The target is a DUF1553 domain-containing protein.

Target sequence: MTAASATRGSNELLFSEILTKVNNAKDKAKKIAVLKQYDHPSLRMIIKGSFDPSIEWDLPEGTPPYMANEAPAGTEHTILKNDAKRLWHFIKGADKNTTKTQKETLFIQMLEGLHQDEAQLILDAKNKKLHRVYKGLSESVVKEAFGWNDLFVKVEQK

Starting binder sequence: SEEQIEILKFFPKSDLEEALEYFLEDPDDPEFKDIIEALKEVVAEKPEGDDDVDKAEYQALLKEYKDSNFVPMMLPLFKMMGFAPPALQQ

The two are predicted to dock like this:
Amino acid sequence: MTAASATRGSNELLFSEILTKVNNAKDKAKKIAVLKQYDHPSLRMIIKGSFDPSIEWDLPEGTPPYMANEAPAGTEHTILKNDAKRLWHFIKGADKNTTKTQKETLFIQMLEGLHQDEAQLILDAKNKKLHRVYKGLSESVVKEAFGWNDLFVKVEQK
Amino acid sequence: SEEQIEILKFFPKSDLEEALEYFLEDPDDPEFKDIIEALKEVVAEKPEGDDDVDKAEYQALLKEYKDSNFVPMMLPLFKMMGFAPPALQQ
Repeated sequence: MTAASATRGSNELLFSEILTKVNNAKDKAKKIAVLKQYDHPSLRMIIKGSFDPSIEWDLPEGTPPYMANEAPAGTEHTILKNDAKRLWHFIKGADKNTTKTQKETLFIQMLEGLHQDEAQLILDAKNKKLHRVYKGLSESVVKEAFGWNDLFVKVEQK
Repeated sequence: SEEQIEILKFFPKSDLEEALEYFLEDPDDPEFKDIIEALKEVVAEKPEGDDDVDKAEYQALLKEYKDSNFVPMMLPLFKMMGFAPPALQQ
């Protein structure tokens, strides 16, 4: 039994659970529908961070040495929905008051506070490979779902 | 702060409203308190459909404030959210 599964309804899915639904959806239209159903600025930030080449992560490539939180979902200290607004610290050219070593420590602390699947999700985004991890999570799917142009920016029409 | 307000005026009102709603999910977070207050001020004063912005003027403001706390912090965050002034949406 997992406490997280028992205490969260379908509208409180972890981002890793949302992207698993995208992975398992039968076709492009259904994948887009899942992304639109769970659209949130935090989810968009993480996906954009994986797809947009103009976003460069100021972190070492690969996987840092962190202790994965293997406890059941819902027992973790934090979730990506809440942490995404703090990802700006890890973007190249941002947060000039934090040294590279401090950024690595902060990132590891974030990973260790997340459920292990959430931590793996942000690692895959940082390494620019969400499209390889989740079947059919393509550039065209995410742009259509979120209304992004070729610069990954929302376009407003009058 | 005044630099925040001056720069935020270049963003579409709908983007500013979405950003404000997002940060208000945790209104007591000390890291975002200043941007919340700036967003409230700009959203309250910005007319609907005020999308005609001067790209050169915006770029000049970014250059003027490149070493402020706002430009290296909030602009990367807005970029991650997918927000940009209309002049940069082309």

All structures and binding outcomes here are computed predictions, not measurements.

Does the binder swap Y22→F improve the fit to the target?

Result: No, predicted binding is about the same, so the starting design remains the parent sequence. On binder helix 2, Y22 lies against target H40, P41, M45 and K85 and hydrogen-bonds to S42 and the K85 backbone. Phenylalanine loses those bonds but keeps the packing, suggesting that the ring matters more than the hydroxyl.

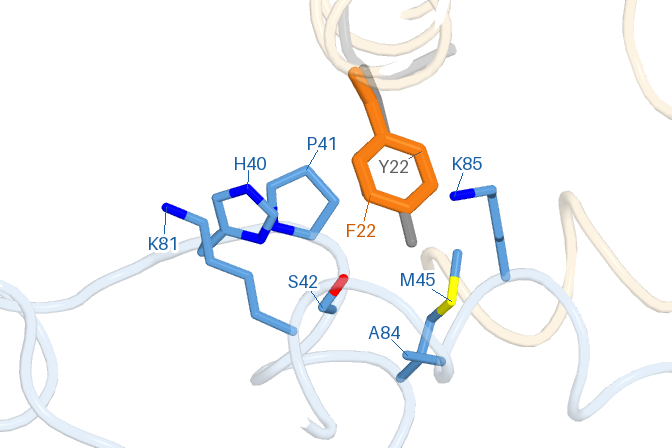
Y22→F near target H40, P41, S42, M45 and K85, with the old side chain gray, the new one orange and target residues blue. Here and below, any dashes link polar atoms that lie close in one sampled model; the text follows the consensus of the predictions, so the two can differ.

Would leaving out E31→Y + K79→M mean missing a better binder?

Result: No, predicted binding declines, and the variant is dropped. Binder loop residue 31 trades hydrogen bonds to target W88 and H89 for packing against them. On binder helix 5, methionine gives up lysine's hydrogen bonds to target S54 and only grazes K48. Either loss of polar contact could be responsible.

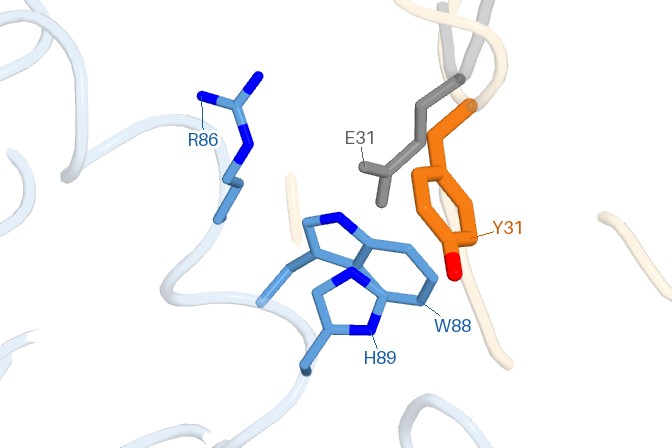
E31→Y beside target R86, W88 and H89.

What is the binding consequence of P76→H?

Result: Improvement, as predicted, and this variant becomes the parent sequence. Proline on binder helix 5 touches only target A94. Histidine also reaches I91 and G93 and hydrogen-bonds to the K92 backbone. Fuller coverage of this target loop may explain the gain, as may relieving the helix of a proline.

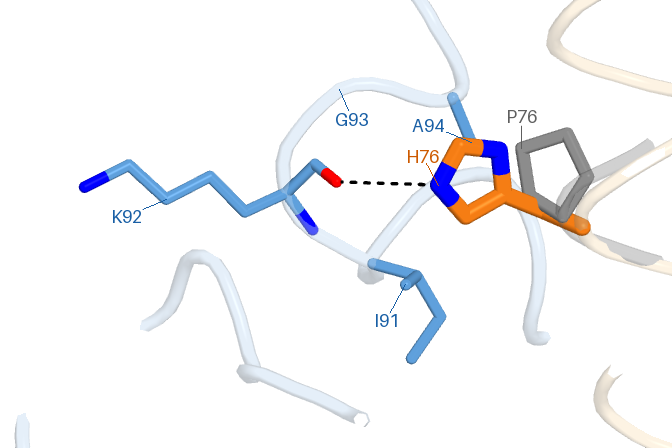
P76→H beside target I91, K92, G93 and A94.

How is binding affected by Y22→W + E25→D?

Result: Negatively, in the prediction, so the parent sequence stays. Tryptophan keeps much of tyrosine's packing but exchanges target H40 for A84. The shorter aspartate, also on binder helix 2, loses its hydrogen bond to H40, and binder D26 loses its salt bridge to target K85. Loosening the hold on H40 may be costly, and both swaps contribute to that.

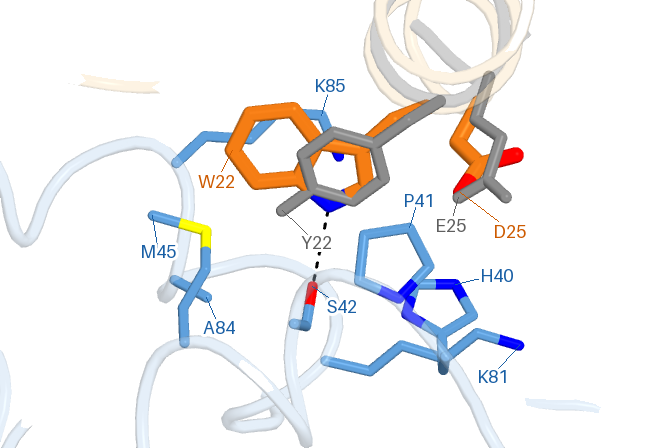
Y22→W + E25→D near target H40, P41, M45, A84 and K85.

Does Y22→S + A84→G leave binding unchanged?

Result: No, predicted binding falls sharply, and neither swap is kept. Serine hydrogen-bonds to target K85, but of the patch the ring covered, it packs only against P41. Glycine in the binder's final loop loses alanine's contact with target V153. Both swaps strip away nonpolar surface, a likely cause of the decline.

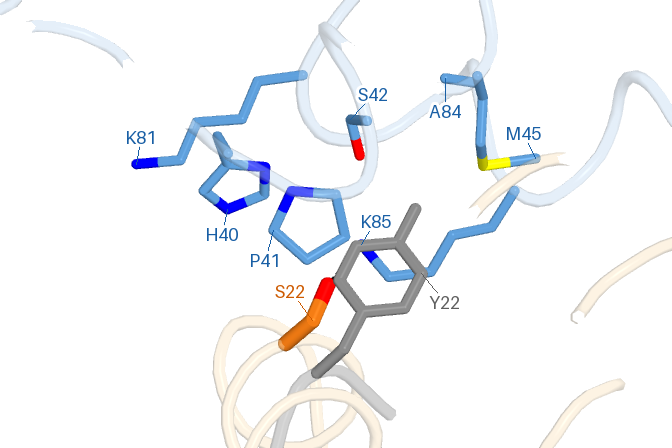
Y22→S near target H40, P41, M45 and K85.

Is D26→E + M81→H better, worse or the same for binding, compared with the parent sequence?

Result: Much worse by prediction, so it is set aside. Glutamate at binder loop position 26 keeps the salt bridge to target K85 and adds R86. Histidine on binder helix 5 still touches target P41 and M45 but loses the backbone hydrogen bond to R44. A polar ring may suit this greasy patch less than flexible methionine does, though neither swap is tested alone.

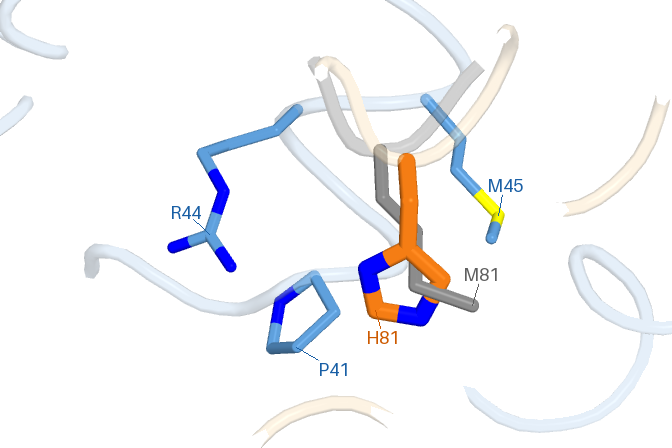
M81→H beside target P41, R44 and M45.

Does H76→N make the interface more complementary?

Result: No, predicted binding hardly moves, and H76 stays. Asparagine still rests against target I91 and A94, without the G93 contact or the hydrogen bond to K92. The advantage over proline therefore seems to need neither that bond nor a ring.

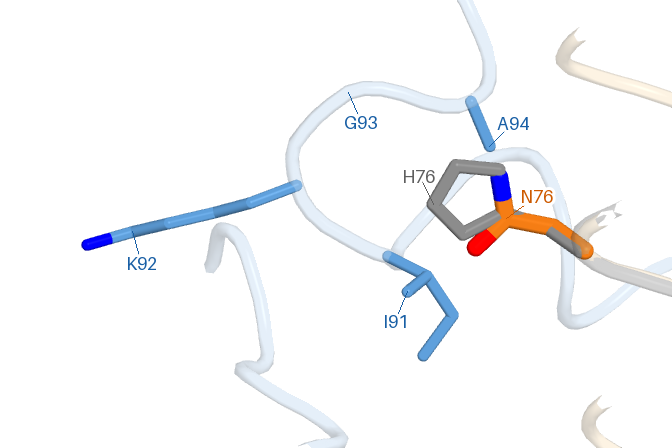
H76→N beside target I91, K92, G93 and A94.

Would skipping F32→D + G82→L mean passing up a better binder?

Result: No, predicted binding is far weaker, and the parent sequence stands. Aspartate at binder loop position 32 gains salt bridges to target K85 and R86 but loses the ring's packing on W88. Leucine, just past binder helix 5, touches target R44, K48 and W148 but forfeits glycine's backbone-to-backbone hydrogen bond with K154. The new contacts apparently cannot replace the ring, the backbone pairing, or both.

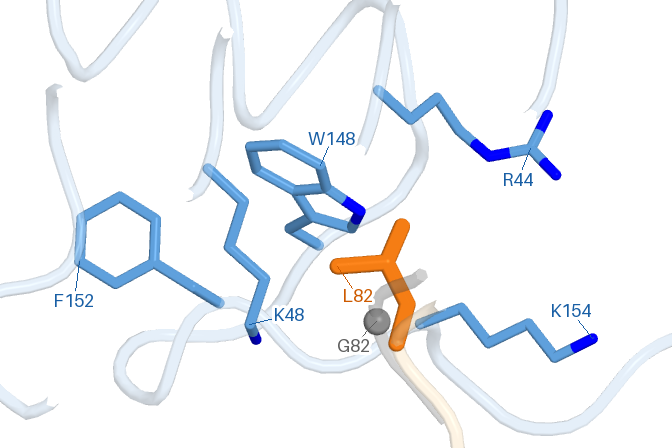
G82→L among target R44, K48, W148 and K154.

What verdict describes the effect of K79→Q on binding?

Result: None, or nearly none, in the prediction, so K79 is retained. Glutamine still hydrogen-bonds to target S54, though it no longer packs against it or bonds to its backbone. This binder position appears not to need a positive charge.

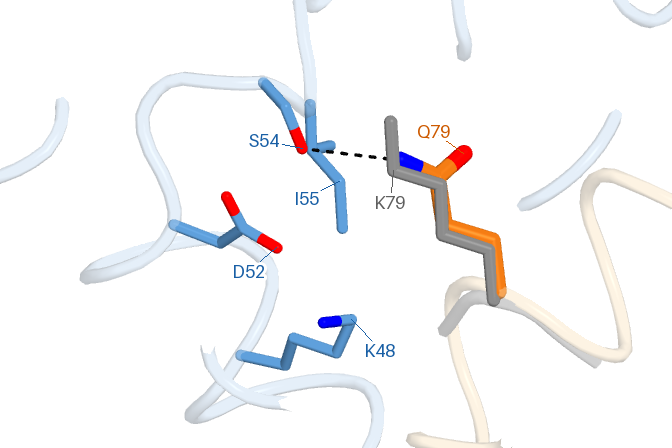
K79→Q near target K48, D52, S54 and I55.

How does binding respond to P12→K + P72→N?

Result: Positively, by prediction, and both swaps join H76 in the new parent sequence. Binder loop residue 12 had no lasting target contact, whereas lysine packs against target E156 and forms a salt bridge with it. On binder helix 5, asparagine settles against target A94, which proline only brushed. The charge pair and the removal of a helical proline could each help, but their shares are unknown.

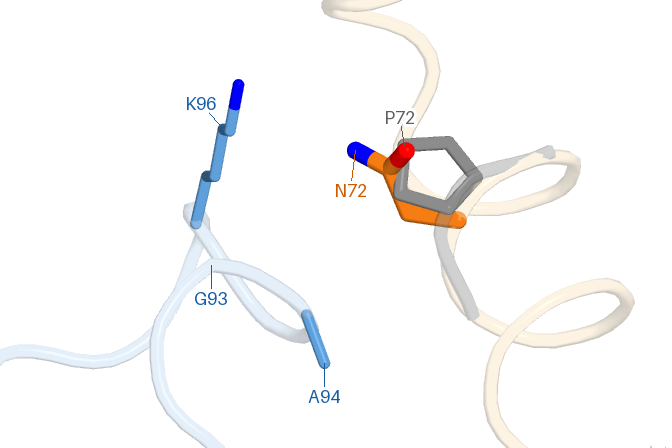
P72→N beside target G93, A94 and K96.

Is binding unchanged by F10→H?

Result: No, predicted binding goes down, and F10 stays. Neither side chain on binder helix 1 steadily touches the target, so direct contacts do not explain this. Elsewhere, binder N69 loses target D95 and N97, and binder E31 stops packing against target H89. Phenylalanine may support the binder's own fold.

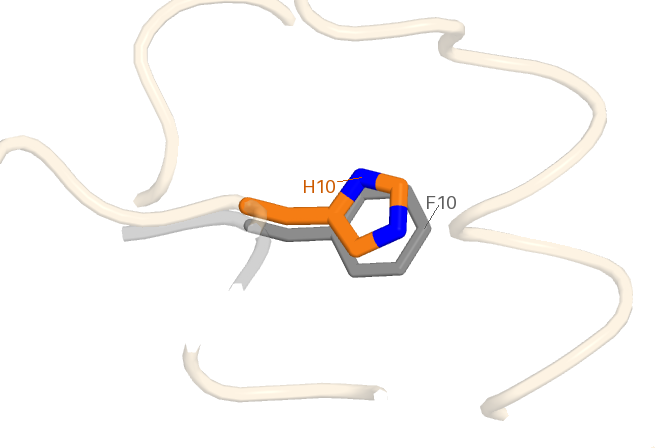
F10→H, with no target residue close enough to be drawn.

Is F23→T better than the parent sequence, worse, or the same?

Result: Worse in predicted binding, so it is discarded. On binder helix 2, F23 packs against target K85, while the smaller threonine makes no lasting contact. Binder E31 and F32 also lose contacts with target R86. The ring probably shelters the lysine's hydrocarbon stem and helps position nearby binder residues.

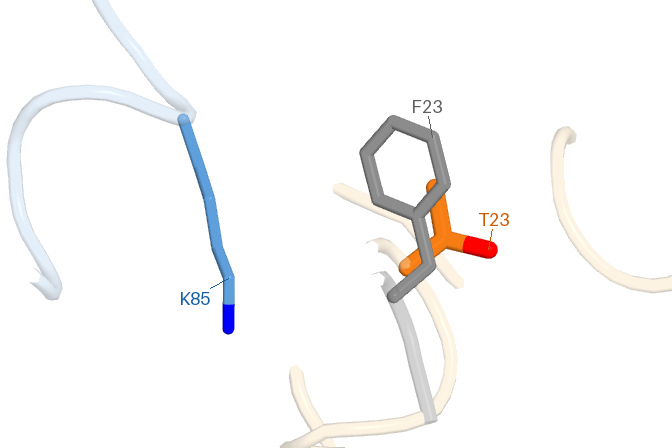
F23→T beside target K85.

Does D15→H + K79→N improve complementarity with the target?

Result: No, predicted binding is roughly level, and neither swap is carried forward. On binder helix 2, histidine replaces a salt bridge to target K154 with packing against it. Asparagine shifts the hydrogen bonds of binder position 79 from target S54 to K48. Both exchanges seem tolerable, although opposing effects could cancel.

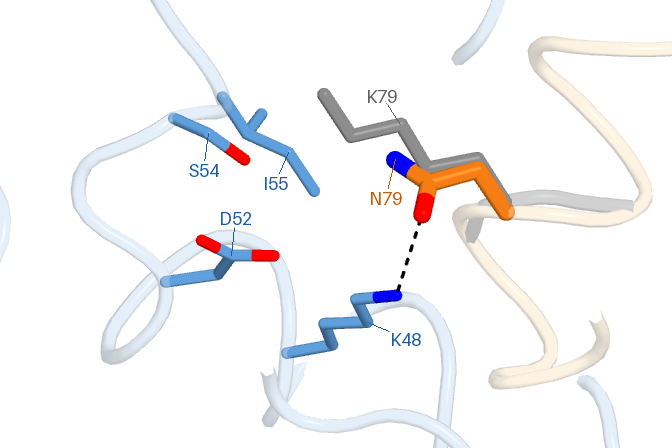
K79→N near target K48, D52, S54 and I55.

Would omitting F32→R mean overlooking a better binder?

Result: No, predicted binding drops steeply, and F32 stays. The binder's ring lies against target K85 and R86, but arginine scarcely reaches them and brings a positive charge to a positive patch. Binder Y22, F23 and D29 also lose contacts with K85. Since the aspartate variant fared badly too, losing the ring may matter beyond any repulsion.

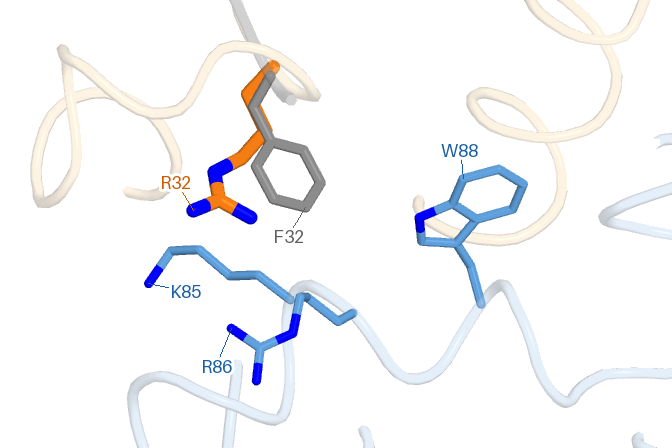
F32→R near target K85, R86 and W88.

What change in binding follows from K79→N + A87→P?

Result: None to speak of, as modelled, so the parent sequence is kept. Asparagine again hydrogen-bonds to target K48 instead of S54. Position 87, in the binder's final loop, has no steady target contact as alanine or proline, which fits the neutral outcome.

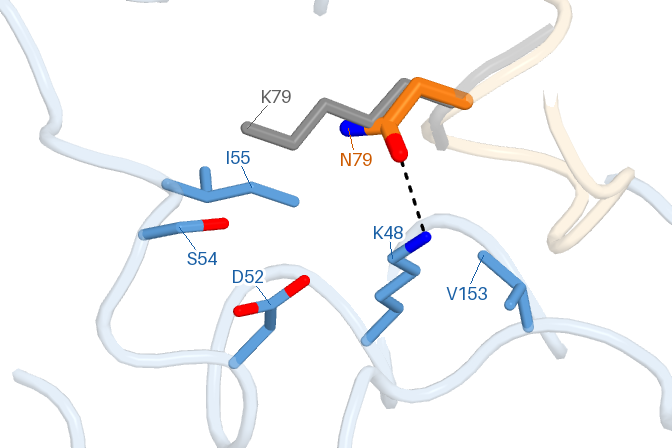
K79→N near target K48, S54, I55 and V153.

The best design carries P12→K + P72→N + P76→H. It has a confidently modelled interface and is predicted to bind far better than the start.

Final binder sequence: SEEQIEILKFFKKSDLEEALEYFLEDPDDPEFKDIIEALKEVVAEKPEGDDDVDKAEYQALLKEYKDSNFVNMMLHLFKMMGFAPPALQQ

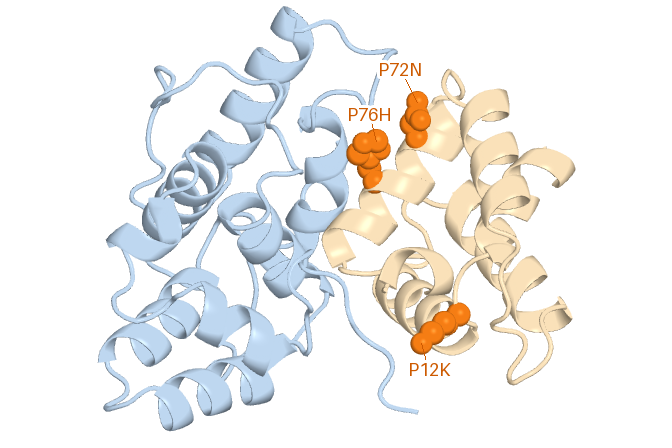
The whole final complex, with the target pale blue, the binder pale orange and side chains that differ from the start as orange spheres.

The predictions favor aromatic rings around target K85: tyrosine or phenylalanine at binder position 22, which also covers target H40, P41 and M45, and phenylalanine at 23 and 32. Binder acids surround this core, with D26, D29 and E31 pairing with target K85 or R86, and E18 with target R44 and K154. Binder K12 supplies the opposite charge for target E156.

On binder helix 5, nonpolar M73, L77, M80 and M81 cover the target surface around M45 and W88. Facing target A94, the predictions favor histidine or asparagine over proline at binder position 76, and accept asparagine at 72. Position 79 tolerates lysine, glutamine or asparagine, each hydrogen-bonding to target S54 or K48.

The clearest swaps to avoid are a charge at binder position 32, a small side chain at 23, and histidine at 10, even though it lies off the interface. Evidence from paired swaps, which is less certain, also favors keeping the ring at 22, along with M81, A84 and the glycine at 82 whose backbone pairs with target K154.